The starting design was a nanobody set against dihydromonapterin reductase from Gammaproteobacteria, with all three CDRs meeting a helical stretch of the enzyme. All structures and binding effects here were computed, and none has been tested by experiment.

Target sequence: MKSLTPALRAIIHNASEWKPETRDTALCDTLQAMMQVHVAAPYLLNHELESLLRGHGQAGSDIIHLTDYVAERGSDKHIAYAASKAALENMTLSFALKLAPEVKVNAIAPALIMFNTDDDADYRQRSLNKSLMKIAPGEQEIVRLVEYLLASRYVTGRSHAVDGGRHLR

Starting nanobody: QVQLVESGGGLVRPGGSLRLSCAASGSTSINIYTGWYRQAPGKQRELVARIFSSGITDYADSVKGRFTISRDNAKNAVYLQMNSLKPEDTAVYYCNALYFDGELNQYWGQGTQVTVSS

Predicted complex (target, then binder):
Amino acid sequence: MKSLTPALRAIIHNASEWKPETRDTALCDTLQAMMQVHVAAPYLLNHELESLLRGHGQAGSDIIHLTDYVAERGSDKHIAYAASKAALENMTLSFALKLAPEVKVNAIAPALIMFNTDDDADYRQRSLNKSLMKIAPGEQEIVRLVEYLLASRYVTGRSHAVDGGRHLR
Amino acid sequence: QVQLVESGGGLVRPGGSLRLSCAASGSTSINIYTGWYRQAPGKQRELVARIFSSGITDYADSVKGRFTISRDNAKNAVYLQMNSLKPEDTAVYYCNALYFDGELNQYWGQGTQVTVSS
């Protein structure tokens, strides 16, 4: 559920607890917020930084988008969130096409990575059962993948799931 | 937040050497890499070297064999040993680091001038 860092879990919690979930105004605000943070901001930043990223001698220039495994699976409780992450997944492809070969562009799509210290035992057990690997692997799982992507001279335009097989459940 | 402080720049003659330092402070976030970019007047900023937390290093072609990047974990510092300096190495050198704390965060130092001149 989190890749799902403490921040992502807190965002999900806040969204599910907000008032009148069926009102158009509340739904519009949620959609706008998700699209602004996950789509508009990276879109504008990638364009603004393009010339800096394309500089001569900048072998290994990279853009990495943090997405979510739900982008390909969907979510019945967090539709706007999942849609915004799916848009970011597609932007990964489009910017990889646009910026090759000077800049590699990839996504990392996590599921559960770590728990908050406040998460109780029942929640932890239910969360672990949602993946094939049944662990919360910790931040180093993401760090190793980021290092691999940055050091690569060949990998671009791909989404790299770190989800313990959750996409199959 | 992470703060990066560079030191060690200066004026040196062609063929000389300098050692740059970058000290990091202020964060419990996980470092992914620390490295150096440089920017000459009228030119774009370019990657010079970076060292990953695993110890893997990456160099621009123009500096391979002359520059060496290294890390001292006890001091939380990264060094760039620059040998056989050329006038073309004249630039402001910026420390750059990438950290992960639920999001990817880049940090930059203020820059230190390196001048290679007779």

Residues are numbered sequentially along each chain, not by an antibody scheme. In CDR1, I30, I32 and Y33 followed the target helix across E139, V143, V146 and L150. In CDR2, F52 covered target E147, L150 and A151, while S54 hydrogen-bonded to E147 and R50 to the L150 backbone. CDR3 placed F100 against target E139, I142 and V143, and L104 between target V146 and the strand residue I64. Framework K64 lay near a like charge, target R153.

## Variant 1: positions 54 and 104

With S54N+L104V, predicted affinity fell sharply from that of the parent, meaning the best design so far. The binder's serine had bonded to target E147, and its leucine had spanned target I64 and V146. No reliable pose emerged, so a misplaced amide or a valine of insufficient reach can only be suspected.

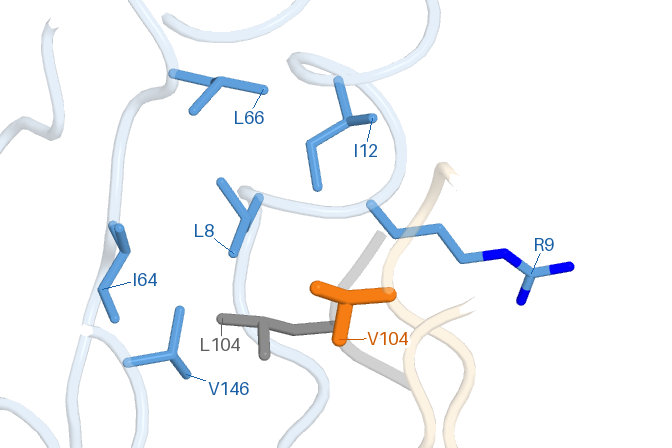
L104V is shown near target I64, L66 and V146, with the old side chain gray, the new one orange and target residues blue. Each close-up shows one of several predicted models, with close polar atoms joined by dashes; some don't hold up in repeat predictions, and the text doesn't count them.

## Variant 2: positions 30 and 32

I30K+I32V raised predicted affinity and became the parent. In CDR1, K30 gave up target V143 but stayed against E139, where a positive charge plausibly suited better than isoleucine. The smaller V32 retained target V143 and V146.

The pose also shifted. Framework Y37 gained a hydrogen bond to the backbone of target R9, framework R45 met target P6 and A7, and binder F100 left target V143. The benefit could have come from either replacement or from this reseating.

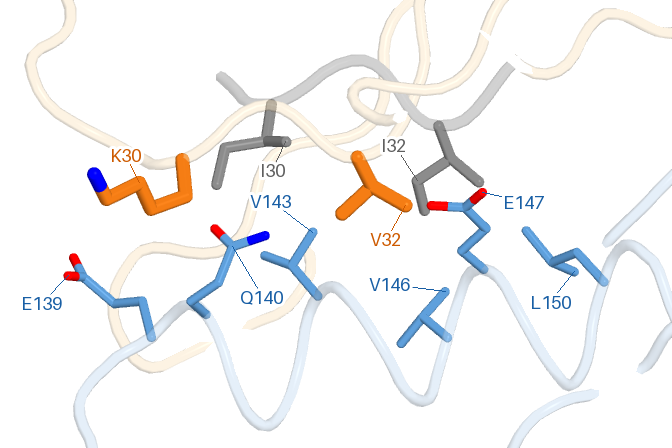
I30K+I32V is shown with target E139, V143 and V146.

## Variant 3: positions 102 and 104

G102W+L104F was much less likely to bind, by the model. In the parent's CDR3, G102 grazed target M114, while L104 rested on target I12 and V146 and hydrogen-bonded through its backbone to N14. Two added aromatic side chains may have crowded the loop, though the variant could not be placed well enough to tell.

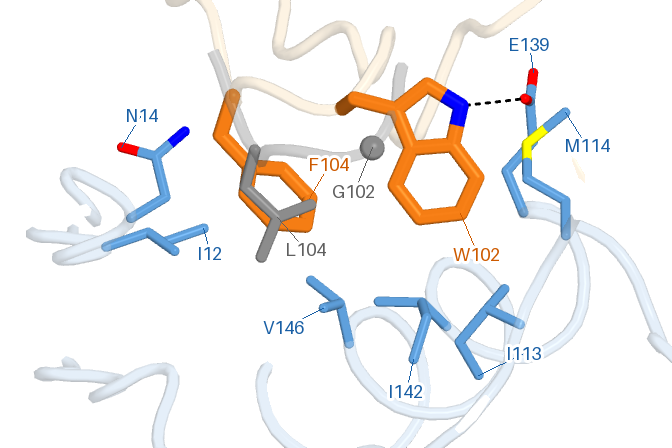
G102W+L104F is shown among target I12, N14, M114 and V146.

## Variant 4: positions 31 and 33

N31R+Y33G was expected to reduce affinity greatly. Binder N31 had only skimmed target V143, whereas Y33 had covered target L150. Glycine removed that ring and probably loosened CDR1, but without a settled pose the arginine's share remained unknown.

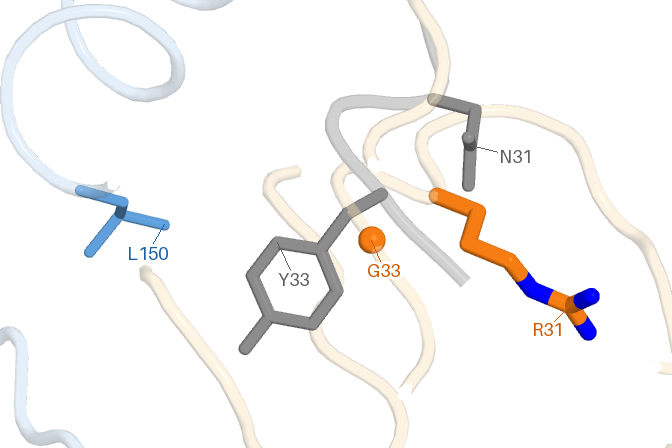
N31R+Y33G is shown beside target L150.

## Variant 5: positions 52 and 54

Predicted affinity dropped steeply with F52W+S54R. Binder F52 had lain over target E147 and L150, beside the hydrogen bond from S54 to E147. Arginine can pair with glutamate, yet no convincing complex formed, perhaps because this part of CDR2 lacked room for two larger side chains.

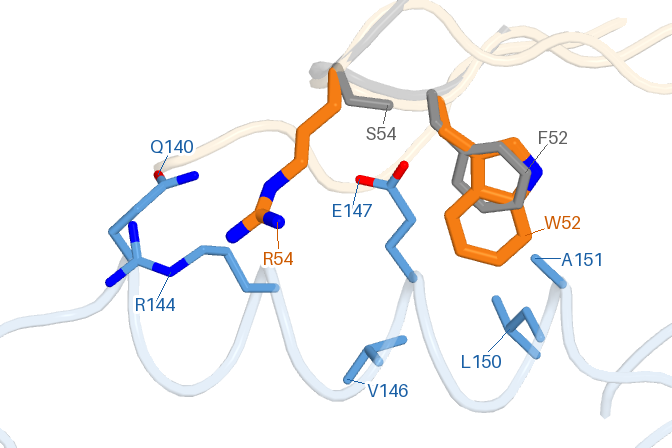
F52W+S54R is laid onto the parent's pose near target E147, L150 and A151.

## Variant 6: positions 53 and 58

S53G+D58M made binding far less likely in the model. In CDR2, S53 had lightly touched target Q140, V143 and E147, and D58 had formed a salt bridge with target R9. Methionine could not keep that charge pair, and glycine added flexibility. Either might explain why the nanobody found no definite position.

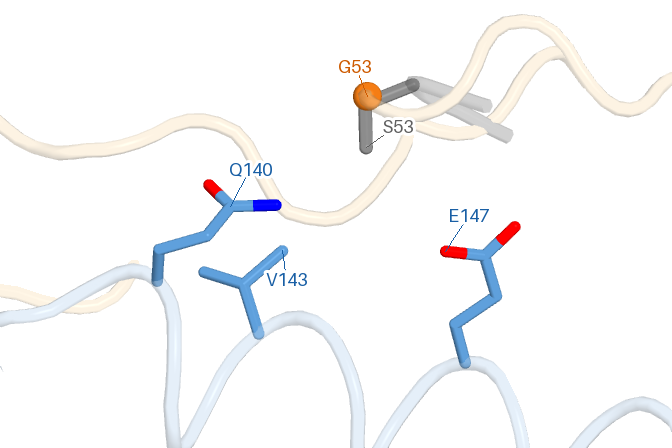
S53G is shown with target Q140, V143 and E147.

## Variant 7: positions 100 and 102

F100Y+G102R was expected to enhance affinity, and both replacements were carried forward. Binder Y100 kept a ring against target E139 and I142, adding a hydroxyl at this partly polar spot. Where glycine had hardly reached the target loop, R102 lay along M114 and hydrogen-bonded to N116. That added reach was a plausible source of the gain, although it was not tested alone.

Elsewhere, binder L104 gained target L66 and W108 gained target T5. Binder R45 lost target P6, and D101 came near the like charge of target E139.

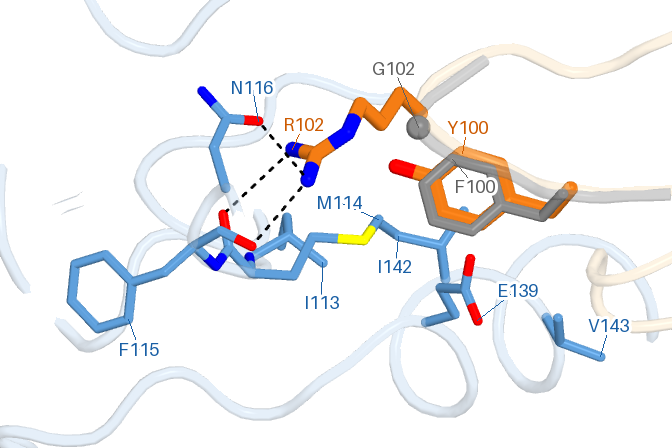
F100Y+G102R is shown with target M114, N116, E139 and I142.

## Variant 8: positions 53 and 100

S53Y+Y100L brought a large fall in predicted affinity. The small binder S53 had sat just off the target helix, and Y100 had leaned on target E139 and I142. The pose became uncertain, possibly through crowding at 53, loss of the flat ring at 100, or both.

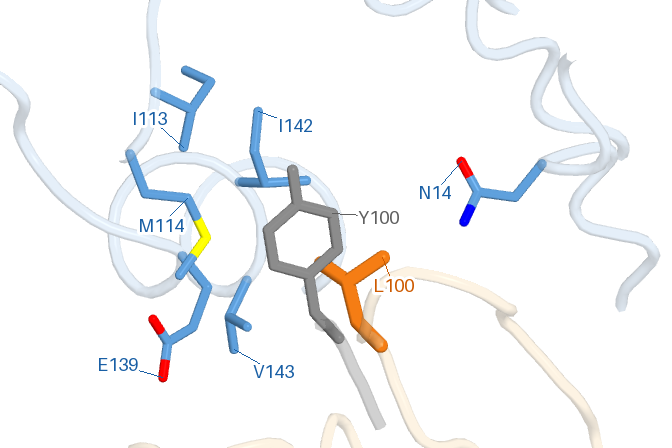
Y100L is shown near target E139, I142 and V143.

## Variant 9: positions 102 and 104

By the model, R102N+L104F was far less likely to bind. The shorter N102 lost the bond to target N116 and only brushed N14 and M114. Binder F104 kept target I12, V146 and the backbone bond to N14, but left L66 and pressed against I142 and N14.

Binder K30, V32 and Y100 also lost target E139, V146 and I142, respectively, although F52 gained target A151. The larger ring may have eased its neighbours off the helix while asparagine released the target loop.

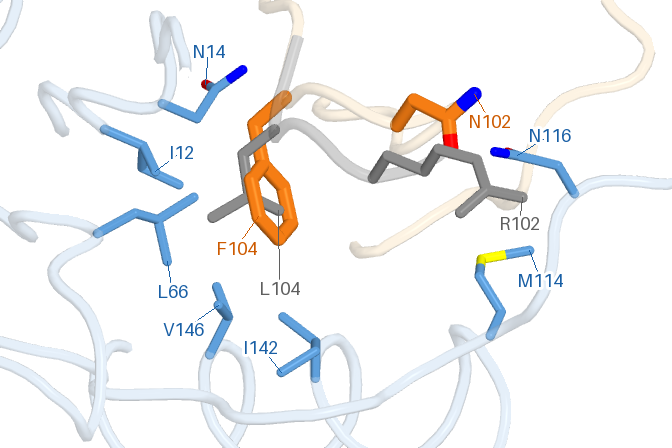
R102N+L104F is shown among target L66, M114, N116, I142 and V146.

## Variant 10: positions 98 and 104

L98V+L104I lowered predicted affinity severely. Both CDR3 leucines had touched target I12, and L104 had also reached target L66 and V146. The replacements stayed hydrophobic but branched closer to the backbone, and the lack of a dependable pose suggested that shape mattered here.

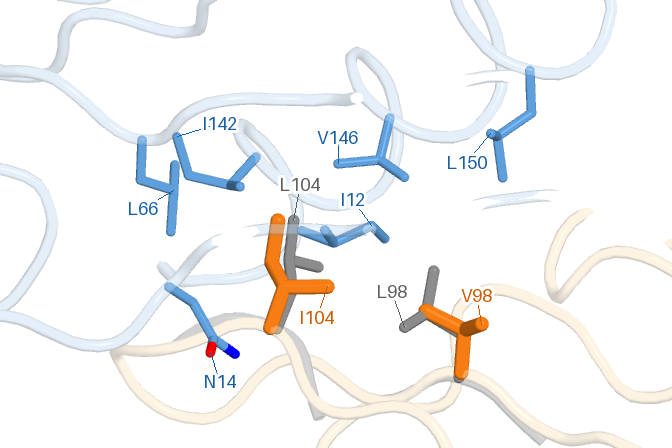
L98V+L104I is shown with target I12, L66 and V146.

## Variant 11: positions 100 and 103

Y100F+E103D was expected to reduce affinity by a wide margin. Binder F100 still met target E139 and I142, and D103 met target N14 as the glutamate had. These unchanged contacts did not explain the loss.

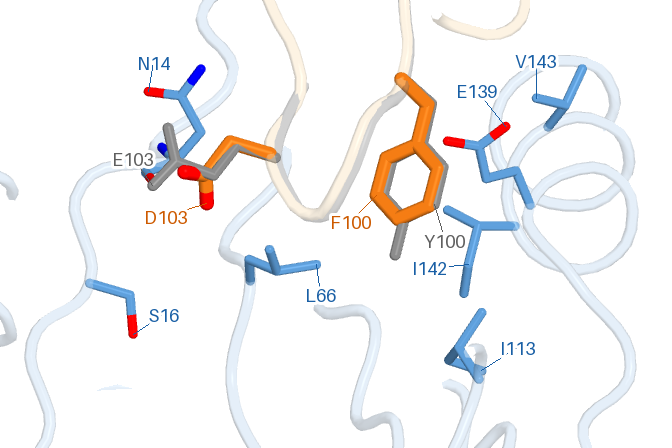
Y100F+E103D is shown beside target N14, E139 and I142.

## Variant 12: positions 30 and 105

With K30L+N105R, predicted affinity fell far below the parent's. Binder L30 spread from target E139 onto Q140 and V143, while position 105 made no lasting contact before or after. Binder L104 lost target L66. The broader CDR1 contact may not have repaid that loss or the removal of a positive charge beside E139.

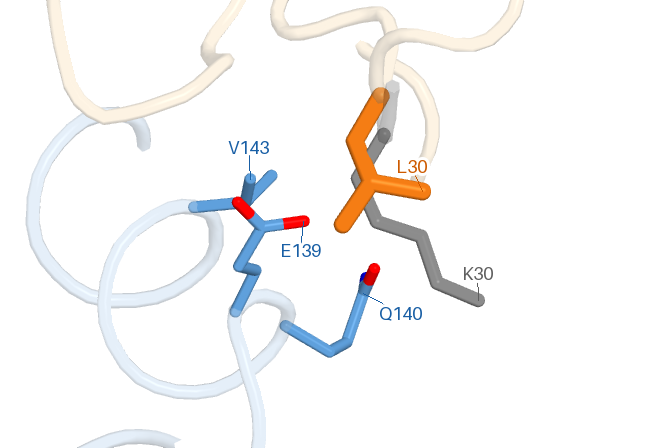
K30L is shown against target E139, Q140 and V143.

## Variant 13: positions 32 and 100

V32L+Y100T left the nanobody much less likely to bind in the model. Its V32 had fitted against target V143 and V146, and Y100 against target E139 and I142. No clear pose resulted, and lengthening one side chain while shortening the other may have spoiled the fit along the helix.

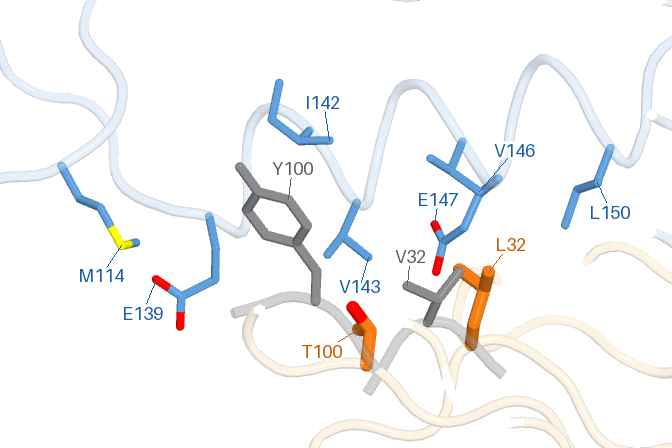
V32L+Y100T is shown with target E139, I142, V143 and V146.

## Variant 14: positions 54 and 103

A steep decline in predicted affinity followed S54R+E103R. The parent had used S54 to bond to target E147 and E103 to contact target N14. As in variant 5, a design with R54 could not be placed reliably, which hinted at limited space there, though the charge reversal at 103 could also have been responsible.

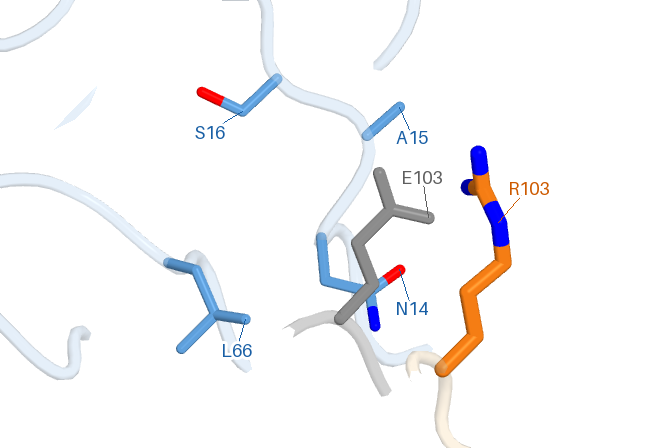
E103R is shown near target N14, A15, S16 and L66.

## Variant 15: positions 58 and 104

D58T+L104P was expected to weaken affinity greatly. Threonine removed the charge that had paired with target R9. Proline lacked both leucine's reach toward target I12, L66 and V146 and a backbone NH, so it may also have disturbed the backbone bond to target N14. No trustworthy pose was available to check this.

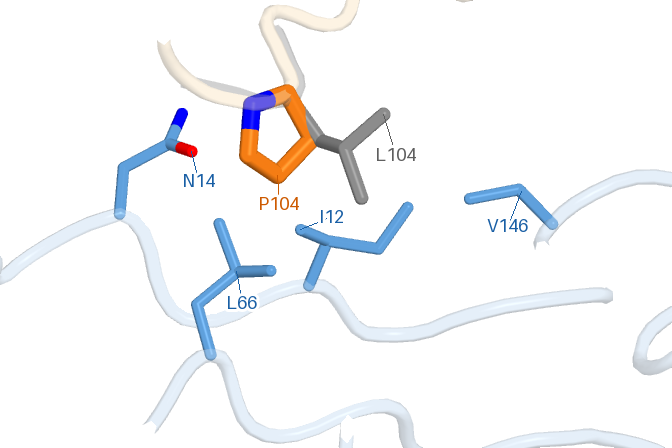
L104P is laid onto the parent's pose among target I12, N14, L66 and V146.

## Variant 16: positions 50 and 100

For R50D+Y100R, predicted affinity fell heavily. Binder R50 had bonded to the backbone of target L150 while sitting near the like charge of target R9. Aspartate might have eased that repulsion but could not donate the bond, and R100 removed the ring beside target I142. The new arrangement remained unresolved.

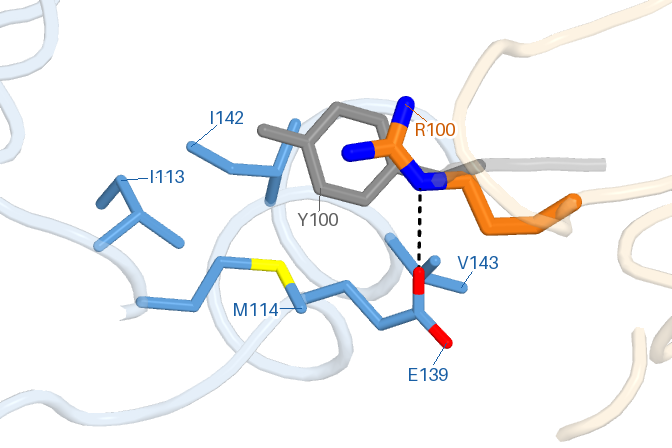
Y100R is shown with target M114, E139 and I142.

## Variant 17: positions 50 and 53

R50Q+S53A was less likely to bind, by the model. Binder Q50 lost the bond to the target L150 backbone and merely grazed R9, while A53 kept only a faint touch on target E147. Framework Y37 gained target H56. Relieving the repulsion near R9 apparently did not make up for the lost bond and the missing serine hydroxyl.

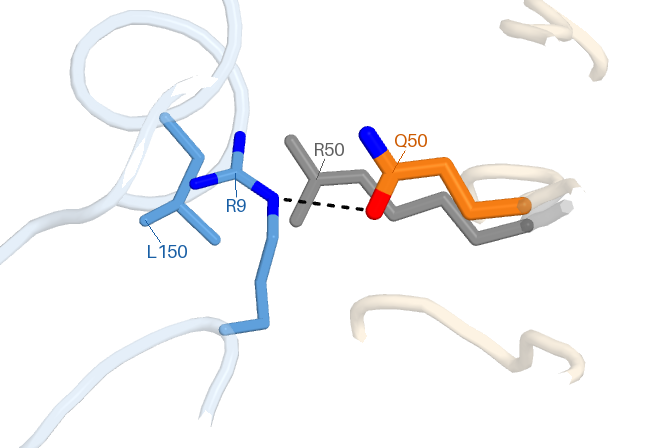
R50Q is shown with target R9 and L150.

## Variant 18: positions 29 and 56

Predicted affinity rose with S29G+I56T, and both replacements were kept. In CDR2, isoleucine had scarcely reached target E147, whereas T56 hydrogen-bonded to it. In CDR1, G29 lightly touched target E139, where serine had made no stable contact. Binder Q106 lost a bond to the backbone of target A10. A second hydroxyl for E147 was the most visible explanation, though the glycine may have contributed.

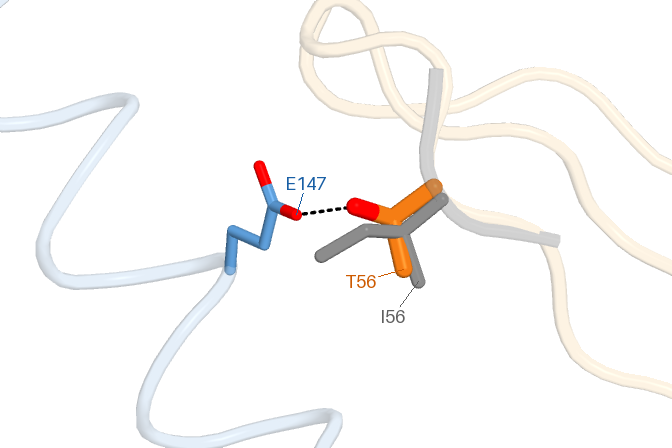
I56T is shown beside target E147.

## The resulting design

Variant 18 was the best overall, carrying S29G+I30K+I32V+I56T+F100Y+G102R. Its predicted affinity was far above that of the start, although the modelled interface was only moderately certain.

Final nanobody: QVQLVESGGGLVRPGGSLRLSCAASGSTGKNVYTGWYRQAPGKQRELVARIFSSGTTDYADSVKGRFTISRDNAKNAVYLQMNSLKPEDTAVYYCNALYYDRELNQYWGQGTQVTVSS

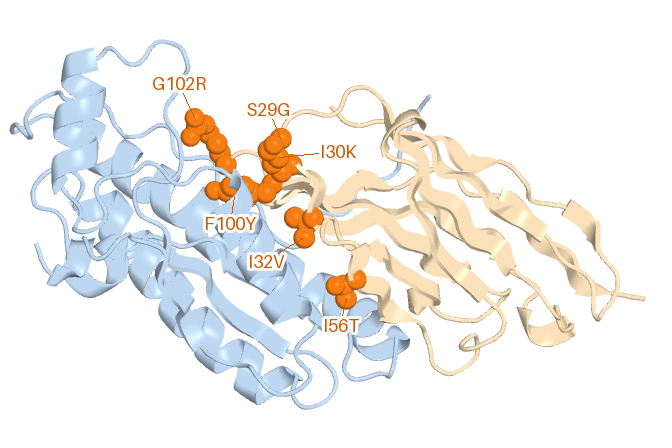
The whole final complex is shown with the target pale blue, the binder pale orange and the side chains that differ from the start as orange spheres.

## What this target wants

The predictions favored a closely fitted hydrophobic cover for target I142, V143, V146 and L150: a compact V32, aromatic rings at binder positions 33, 52 and 100, and L104 reaching across to target L66. Around it, they favored matched polar groups, with K30 beside target E139, the small hydroxyls of S54 and T56 on target E147, R50 on the target L150 backbone, and a long R102 along target M114, F115 and N116. The framework added Y37, Q44 and R45 around target L52 to H56, and W108 on target T5 and P6.

The predictions disfavored designs that replaced binder L104, enlarged positions 52 to 54, removed the ring at 33 or 100, or gave up the charges of K30, R50 or D58. Because replacements always came in pairs, these preferences for single positions remain inferences.